# Fitting a minibinder to a Lactobacillaceae alpha/beta hydrolase

Target, an alpha/beta hydrolase from Lactobacillaceae (possibly one domain of it): MTKKAYLIHGTSTKDDDWFPWLEKAAAPEIKVDRLDLPNPFDPDQQQWNQAVDAQIPVEDGITIIAHSLGCVTALCYVERHQIKGVKLILVGAFVDNLPAYPE

Starting minibinder, 74 residues: MIKIYIVFFKDGEYYAVEEIYDGDKLIEKRLKKYTLKELFALAFDLPPDYENGDKYAELIEKEGLLNFIIIEID

Predicted starting complex, target first:
């Protein structure tokens, strides 16, 4: 059974960092769809929220992988849609001391 | 119900601070040692003895993904 995951980049592009490597390494067991968010080097929270709403299906049981600033976007997405059975994998959140961490 | 795994690497071992929340209320907190294979299986809902687990764990460690947070929302 193939698992599906959605990857939200940080202040880089979907083709930077470890993102393409993860997609390749996880296949075929996990299909990683790398999202493409607008203006990644001058991001706008509302634009990123709209982009993830357009690119990630609102379905129970999905997995969202996020890096750095993308972690904020991922948390907002999950809160807005109240998705059940969702798994969030947040990378770089502690290192960056992101202020939007819900605790 | 929200379960949070705050994963970190210390002294050659992976650990997670595990927190369980009922709404805004923390109802359980513990520290547990994990292998990277176990953490990858947890993150992607794979069985603990899944095929290729050691391969993925080695690759994740090689790429330096040593600190991350897993959140389960039920």
């Amino acid at each position: 059974m193939t698992k599906k995951a959605y990857l939200i980049h940080g202040t880089s592009t979907k083709d930077d960092d470890w993102f393409p490597w993860l997609e390749k390494a996880a296949a075929p067991e996990i299909k990683v769809d790398r999202l493409d968010l607008p203006n990644p080097f001058d991001p706008d929270q509302q634009q990123w929220n709209q982009a993830v709403d357009a690119q990630i299906p609102v379905e129970d049981g999905i997995t969202i992988i996020a890096h750095s600033l993308g972690c904020v976007t991922a948390l907002c997405y999950v809160e807005r849609h109240q998705i059940k059975g969702v798994k969030l994998i947040l990378v770089g959140a502690f290192v960056d001391n992101l202020p939007a961490y819900p605790e | 119900m929200i379960k949070i795994y705050i994963v970190f690497f210390k002294d050659g071992e992976y650990y997670a601070v595990e927190e369980i929340y009922d709404g805004d209320k923390l109802i359980e907190k513990r520290l547990k040692k994990y292998t990277l294979k176990e953490l990858f299986a947890l993150a992607f809902d794979l069985p603990p003895d899944y095929e290729n687990g050691d391969k993925y764990a080695e690759l994740i460690e090689k790429e330096g993904l040593l600190n991350f947070i897993i959140i389960e929302i039920d």

The site centers on an exposed target strand running from G85 to V91. The binder's fourth strand pairs with it through backbone hydrogen bonds, while its first helix lies against target I30, I65 and I89, and its second against target W21 and A25. Target K3, E29 and K87 supply charges around this largely hydrophobic surface.

Every structure and outcome here comes from computation, and no affinity has been measured. Mutations are always in the binder, and each variant is compared with the parent sequence, the best design up to that point.

## Variant 1

For Y50→F with Y56→M, the predicted binding outlook is positive. In helix 2, Y56 lies against target A25 and hydrogen-bonds to its backbone. Methionine gives up that bond but reaches target A26 and I30 as well, plausibly because a flexible, nonpolar chain follows this surface better. In the preceding loop, F50 finds target E29, where tyrosine has no steady contact. Either mutation could be responsible, and both are carried forward.

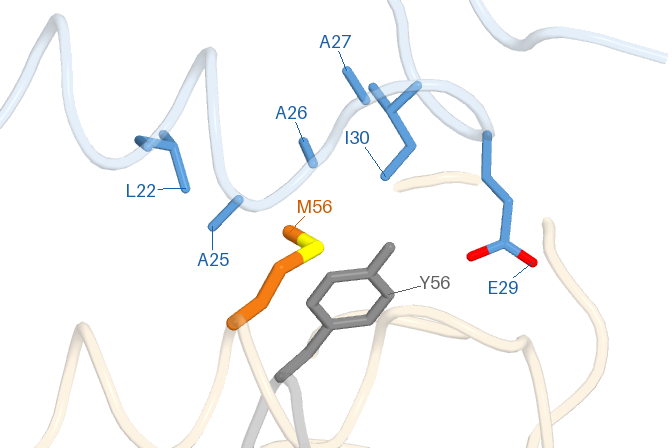
Y56→M near target A25, A26 and I30, with the old side chain gray, the new one orange and target residues blue. Each close-up shows one of several predicted models, with close polar atoms joined by dashes; some don't hold up in repeat predictions, and the text doesn't count them.

## Variant 2

F44→Y with E72→D likely makes a looser binder than the parent sequence. F44, in helix 1, nestles among target A5, I30, T63, I65 and I89. Tyrosine loses A5 and brings a hydroxyl into mostly nonpolar surroundings. Since D72 keeps the salt bridge to target K87, I suspect the tyrosine.

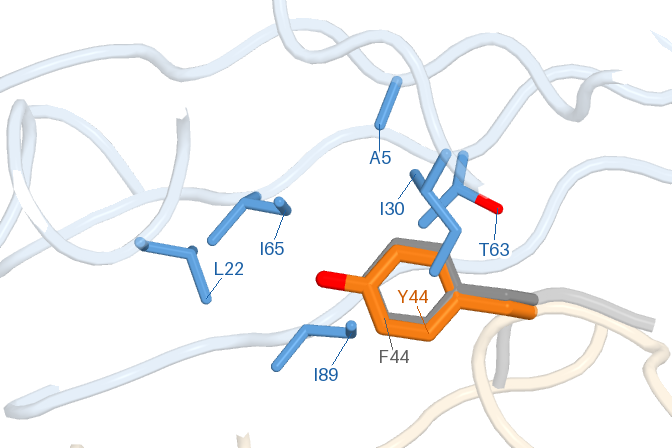
F44→Y among target A5, I30, T63, I65 and I89.

## Variant 3

With Y21→H and E51→R installed, the binder is expected to be about equivalent. Neither residue at binder position 21 makes steady target contact. Arginine removes the like-charge pairing of E51 with target E29, but only grazes that residue, and the backbone hydrogen bonds from binder 51 and N52 to it disappear, as does the F50 contact. Gain and loss may cancel, and the parent sequence stays.

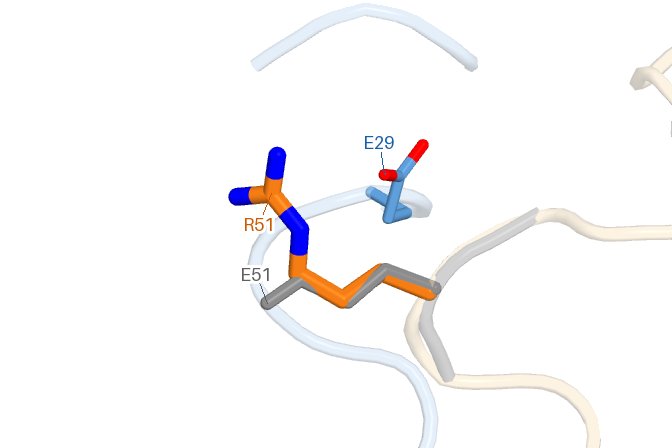
E51→R beside target E29.

## Variant 4

Versus the parent sequence, the variant with F50→D, K55→A and F68→Y is probably the weaker binder. D50 loses target E29, which its charge may repel. A55 touches target W21 instead of A25, and Y68 adds target I89 to its V91 contact. The pose shifts and binder F44 leaves target A5 and T63, so the blame is hard to assign.

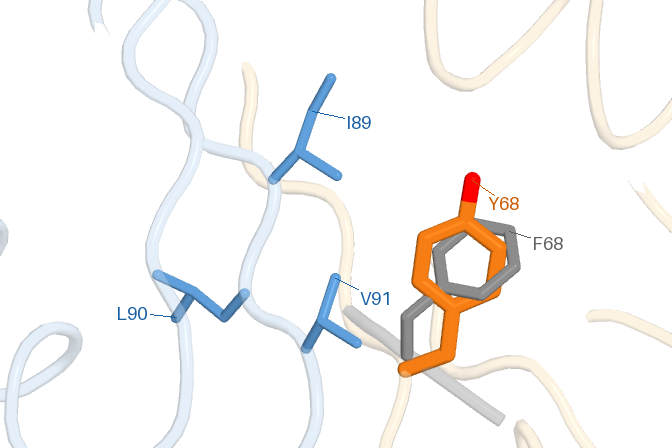
F68→Y beside target I89, L90 and V91.

## Variant 5

If K55→R, I69→L and I73→L are made, predicted binding is essentially unchanged. R55 still rests on target A25. Both strand 4 leucines keep their backbone pairing, with L69 gaining side-chain contact with target L90 and L73 losing it with target V86. These conservative swaps seem tolerated together, but none is kept.

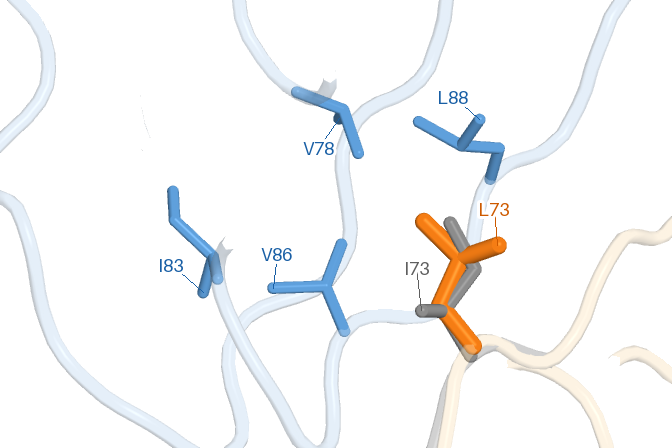
I73→L near target V78, I83, V86 and L88.

## Variant 6

L66→H with I73→F has a favorable binding outlook in the prediction. Near the end of strand 4, F73 preserves the backbone bonds to target G85 and V86 and the contacts with V78 and V86. It also reaches target L88, which the side chain of binder I71 now leaves. Loop position 66 has no steady contact either way, so the ring filling this hydrophobic patch is the likelier cause. Both mutations enter the parent sequence.

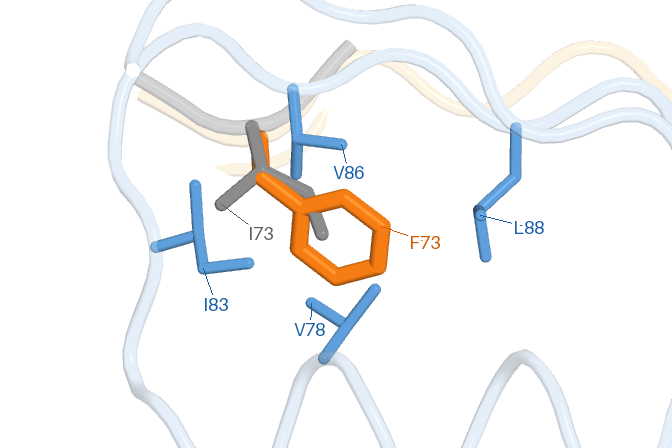
I73→F near target V78, I83, V86 and L88.

## Variant 7

L42→A with F44→Y likely loosens binding. Binder position 42 holds target K87 through its backbone, which alanine does too. Y44 again loses target A5. Tyrosine is never tested alone, but the repeat strengthens the suspicion that its hydroxyl fits poorly here.

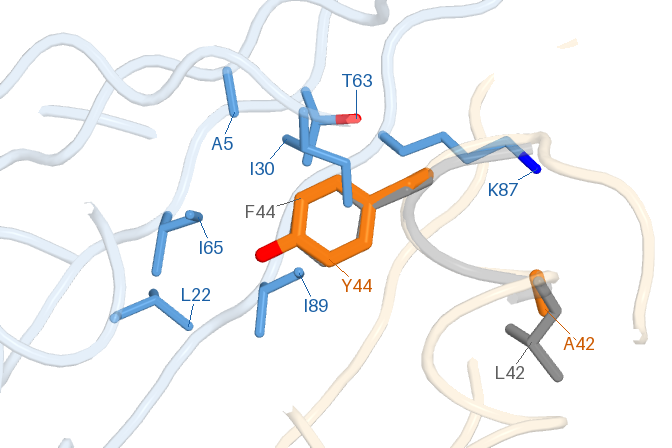
F44→Y and L42→A near target A5, I30, I65, K87 and I89.

## Variant 8

With L31→R and I70→A installed, the binder is predicted to be far inferior. Position 31, in strand 3, has no steady target contact, and position 70 only brushes the target strand before and after. Yet binder A43 and N52 lose hydrogen bonds. The local contacts do not explain so large an effect; perhaps these hydrophobic residues support the binder's own fold.

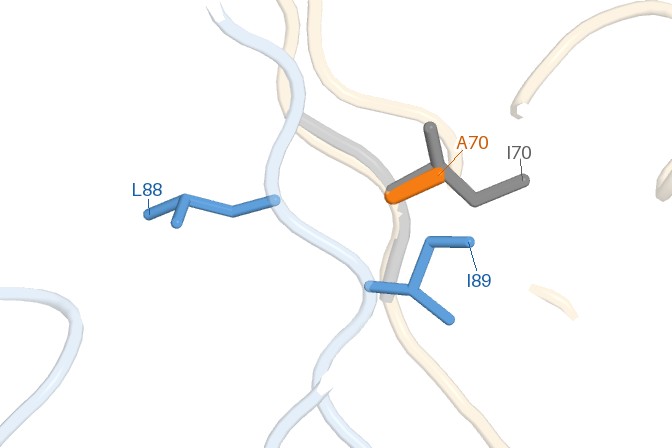
I70→A beside target L88 and I89.

## Variant 9

The F44→L, L59→I variant is probably weaker than the parent sequence. L44 retains target I30 and T63 but loses A5, I65 and I89, suggesting that leucine underfills the pocket. In helix 2, I59 keeps target W21 but loses L22. Both mutations thin the hydrophobic contact, and either may contribute.

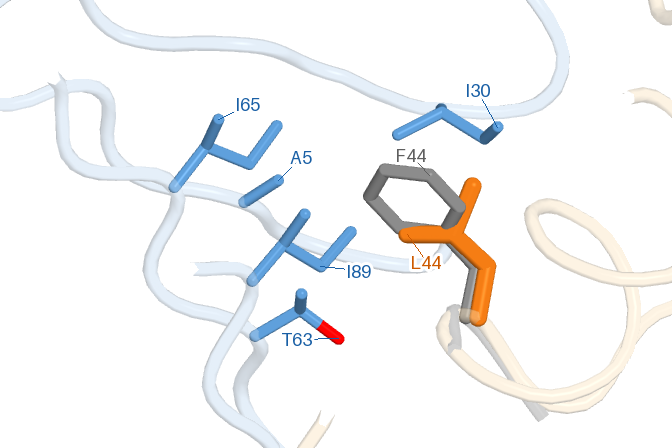
F44→L among target A5, I30, T63, I65 and I89.

## Variant 10

If F8→M, L46→F and L65→H are made, binding is expected to be severely compromised. F46 adds target E29 to the loop's contacts with K3 and I30, but binder F50 loses E29 and F44 loses target A5. The more polar H65 keeps target V91 while giving up W18. Position 8 makes no steady target contact, so any effect there is presumably through the fold.

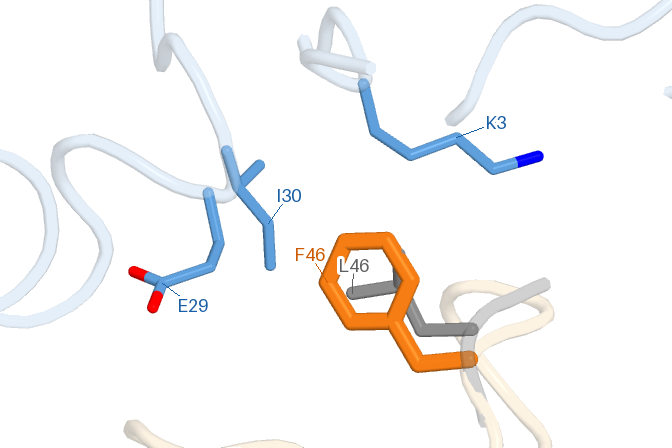
L46→F beside target K3, E29 and I30.

## Variant 11

For K10→R, F50→M and F73→Q, the computed binding outlook is negative. Q73 maintains the strand pairing and hydrogen-bonds to the backbone of target I83, but abandons V78 and L88. That looks like a poor trade on a nonpolar patch. M50 also loses target E29 and the pose shifts, while position 10 has no steady contact in either form.

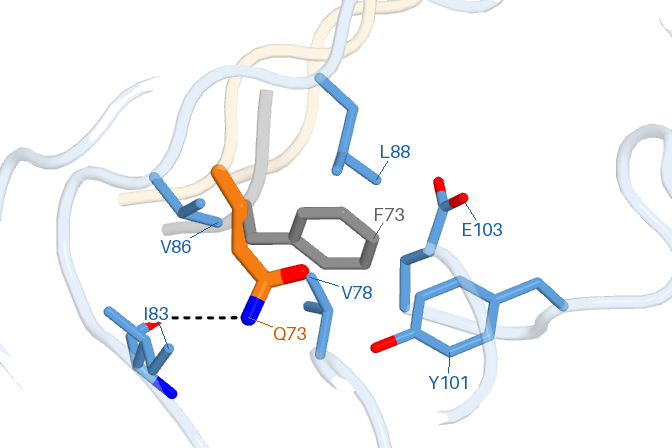
F73→Q near target V78, I83, V86 and L88.

## Variant 12

I6→D, F68→Y and F73→L likely make a much looser binder. L73 loses side-chain contact with target V86 and L88, while Y68 still meets target V91. Leucine at 73 matched isoleucine in variant 5, so it seems unlikely to explain the whole drop. D6 has no steady target contact, but a charge in strand 1 could unsettle the binder's core.

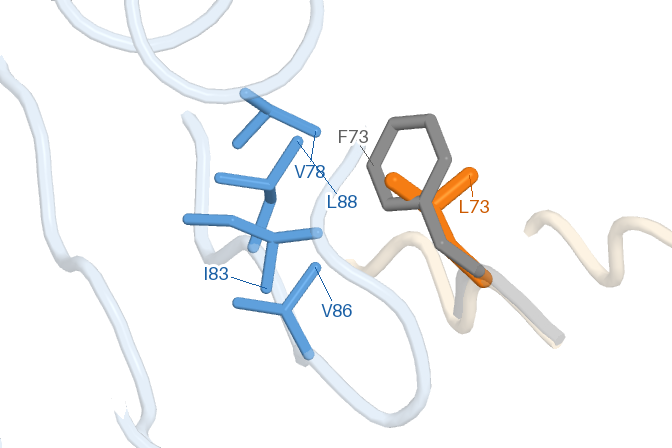
F73→L near target V78, I83, V86 and L88.

## Variant 13

With F8→D, A43→L and L46→E installed, the model predicts a far inferior binder. E46 gives up target K3 and I30 and barely reaches the like-charged E29. L43 keeps target I89 but loses the backbone bond to T63, and the pose shifts. D8 again puts a charge in strand 1, so damage to interface and fold cannot be separated.

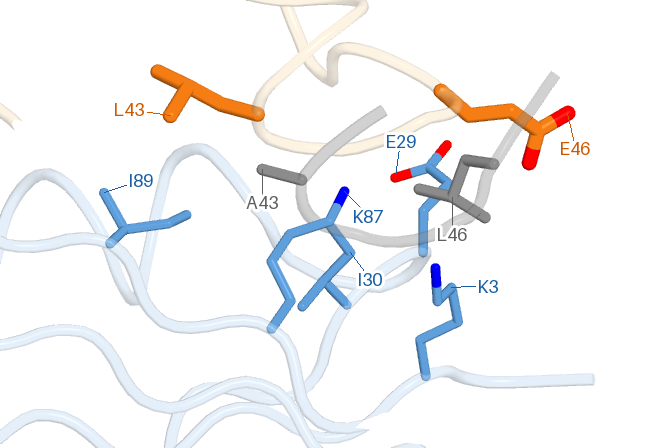
A43→L and L46→E near target K3, E29, I30, K87 and I89.

## Variant 14

Against the parent sequence, the E51→Y, I71→W variant is probably much the weaker binder. Y51 keeps the backbone bond to target E29 without the like charge. W71 keeps its strand pairing and adds contacts with target L75, L88 and L90, while binder L59 loses target L22. The contacts offer little explanation, although the bulky indole may strain the fit.

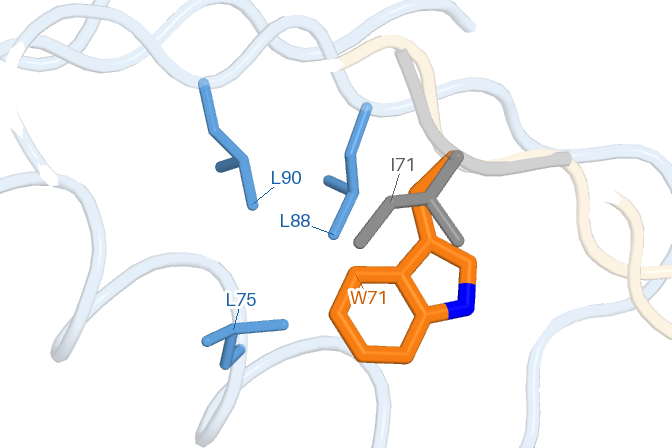
I71→W against target L75, L88 and L90.

## Variant 15

If A43→V, L59→A and F68→M are made, modelled binding stays about the same. V43 keeps target I89 and moves its backbone bond from target T63 to K87, while binder F44 trades target I65 and I89 for K3. A59 still touches target W21 and L22, and M68 still meets V91. Helix 1 apparently finds a comparable arrangement, and the parent sequence is retained.

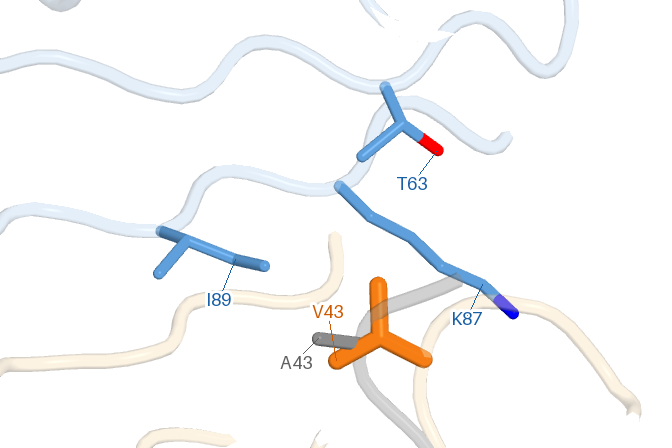
A43→V near target T63, K87 and I89.

## Variant 16

The predicted binding outlook for E51→K, I60→F and E63→N is positive. K51 preserves the backbone bond to target E29, as R51 did not, and removes the like charge, though no salt bridge appears. In the same helix, I60 only grazes target L22, whereas F60 reaches V91, and binder M56 gains target L22. N63 has less contact with target W18 than E63 does. Charge relief and fuller packing may both help, and all three mutations are carried forward.

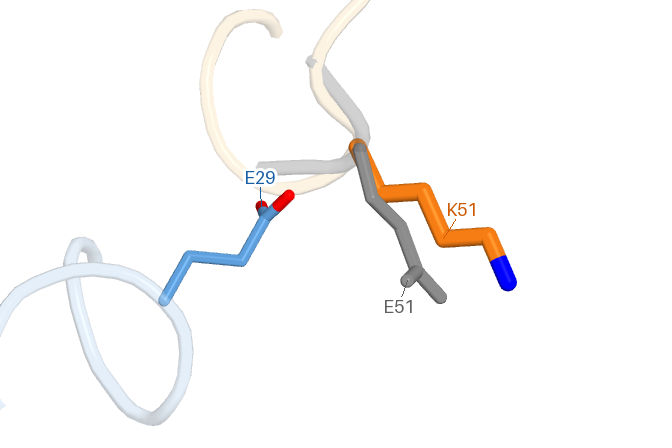
E51→K beside target E29.

## Variant 17

D24→E, F44→K and M56→Q likely leave the binder far looser than the parent sequence. K44 loses the entire pocket and only skims target A93. Q56 keeps just target I30, losing L22, A25 and A26, and loop position 24 loses its faint contact with target P102 and E103. The pose shifts, plausibly because two hydrophobic anchors become polar at once.

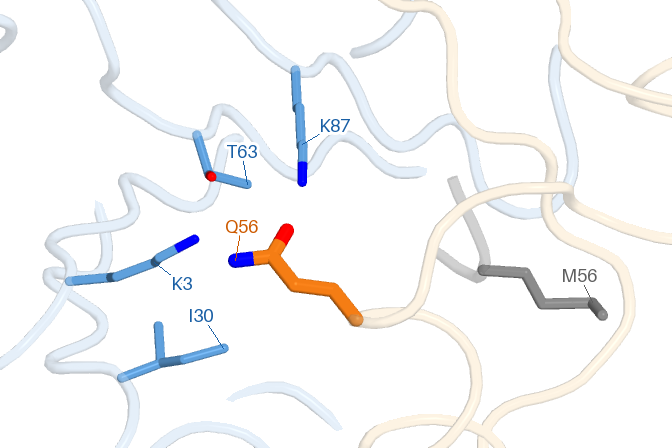
M56→Q near target K3, I30, T63 and K87, with the parent binder superposed on the variant's pose.

## Variant 18

With K55→R, L59→I and F60→Y installed, the binder is expected to be inferior. R55 only skims target A25, and Y60 keeps target V91 while adding L22. I59 loses target L22, as in variant 9. Since alanine keeps that contact in variant 15, isoleucine's branching close to the helix backbone may matter more than size.

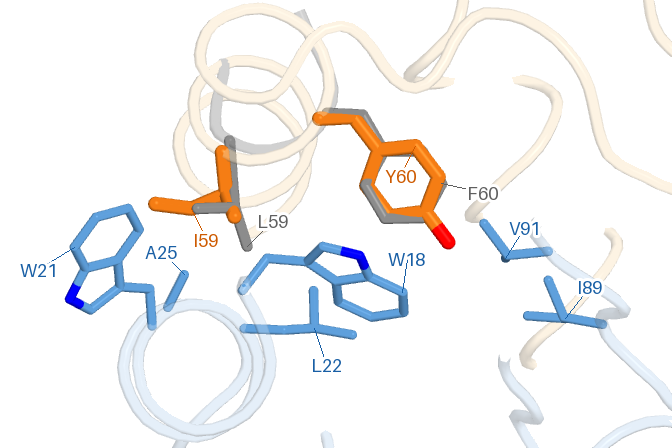
L59→I and F60→Y near target W18, W21, L22, I89 and V91.

## Variant 19

Compared with the parent sequence, the A43→W, D74→Y variant is probably the weaker binder. W43 keeps the backbone bond to target T63 and spreads from I89 onto I65 and V91, but binder F44 loses I89. The indole may be crowding its neighbor. At the C-terminus, Y74 loses a marginal contact with target G85.

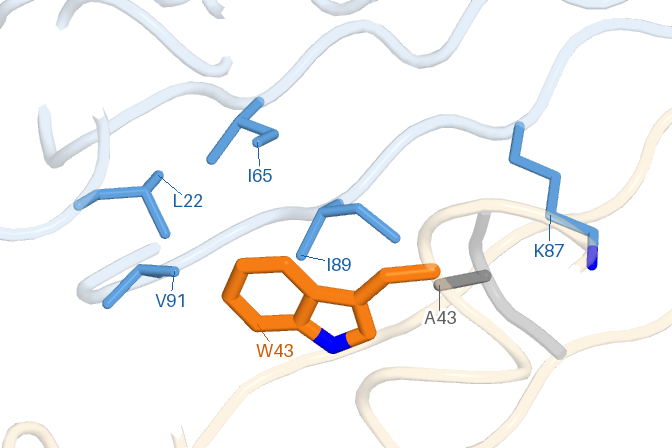
A43→W near target I65, K87, I89 and V91.

## The resulting design

The best design overall is variant 16: MIKIYIVFFKDGEYYAVEEIYDGDKLIEKRLKKYTLKELFALAFDLPPDFKNGDKMAELFEKNGLHNFIIIEFD

It carries Y50→F, E51→K, Y56→M, I60→F, E63→N, L66→H and I73→F. Its interface is modelled with confidence, and it is predicted to bind far better than the starting design.

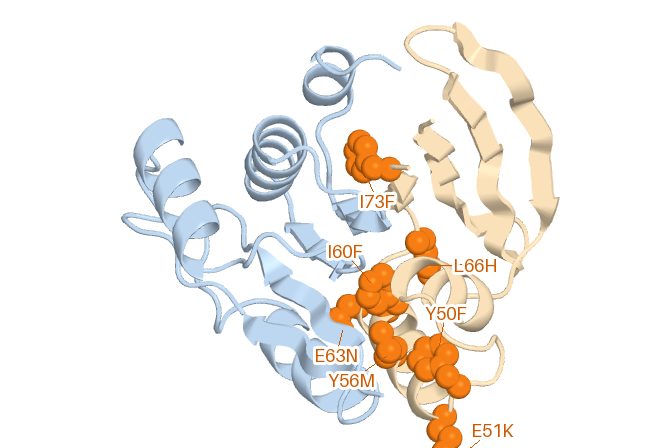
The final complex, with the target pale blue, the binder pale orange and side chains that differ from the start as orange spheres.

## What the target wants

The predictions favor a strand paired with the target edge through binder 69, 71 and 73, with hydrophobic groups anchored around it. They prefer phenylalanine at binder 44, among target A5, I30, T63, I65 and I89, and at 73, against target V78, V86 and L88. Along helix 2 they favor nonpolar M56, L59 and F60 over target W21, L22, A25, A26 and V91, with binder L46 covering target I30 and L65 meeting W18. Near target E29, they favor F50 and a lysine at 51 that preserves the backbone bond. Binder position 72 retains its salt bridge to target K87 with either acidic residue.

Variants fare worse in the predictions when they put polar groups at binder 44, 46, 56 or 73, leucine at 44, isoleucine at 59, or tryptophan at 43 or 71. The same goes for charges in place of binder I6, F8 or L31, which may support the fold. Because every variant combines mutations, each of these preferences remains an inference.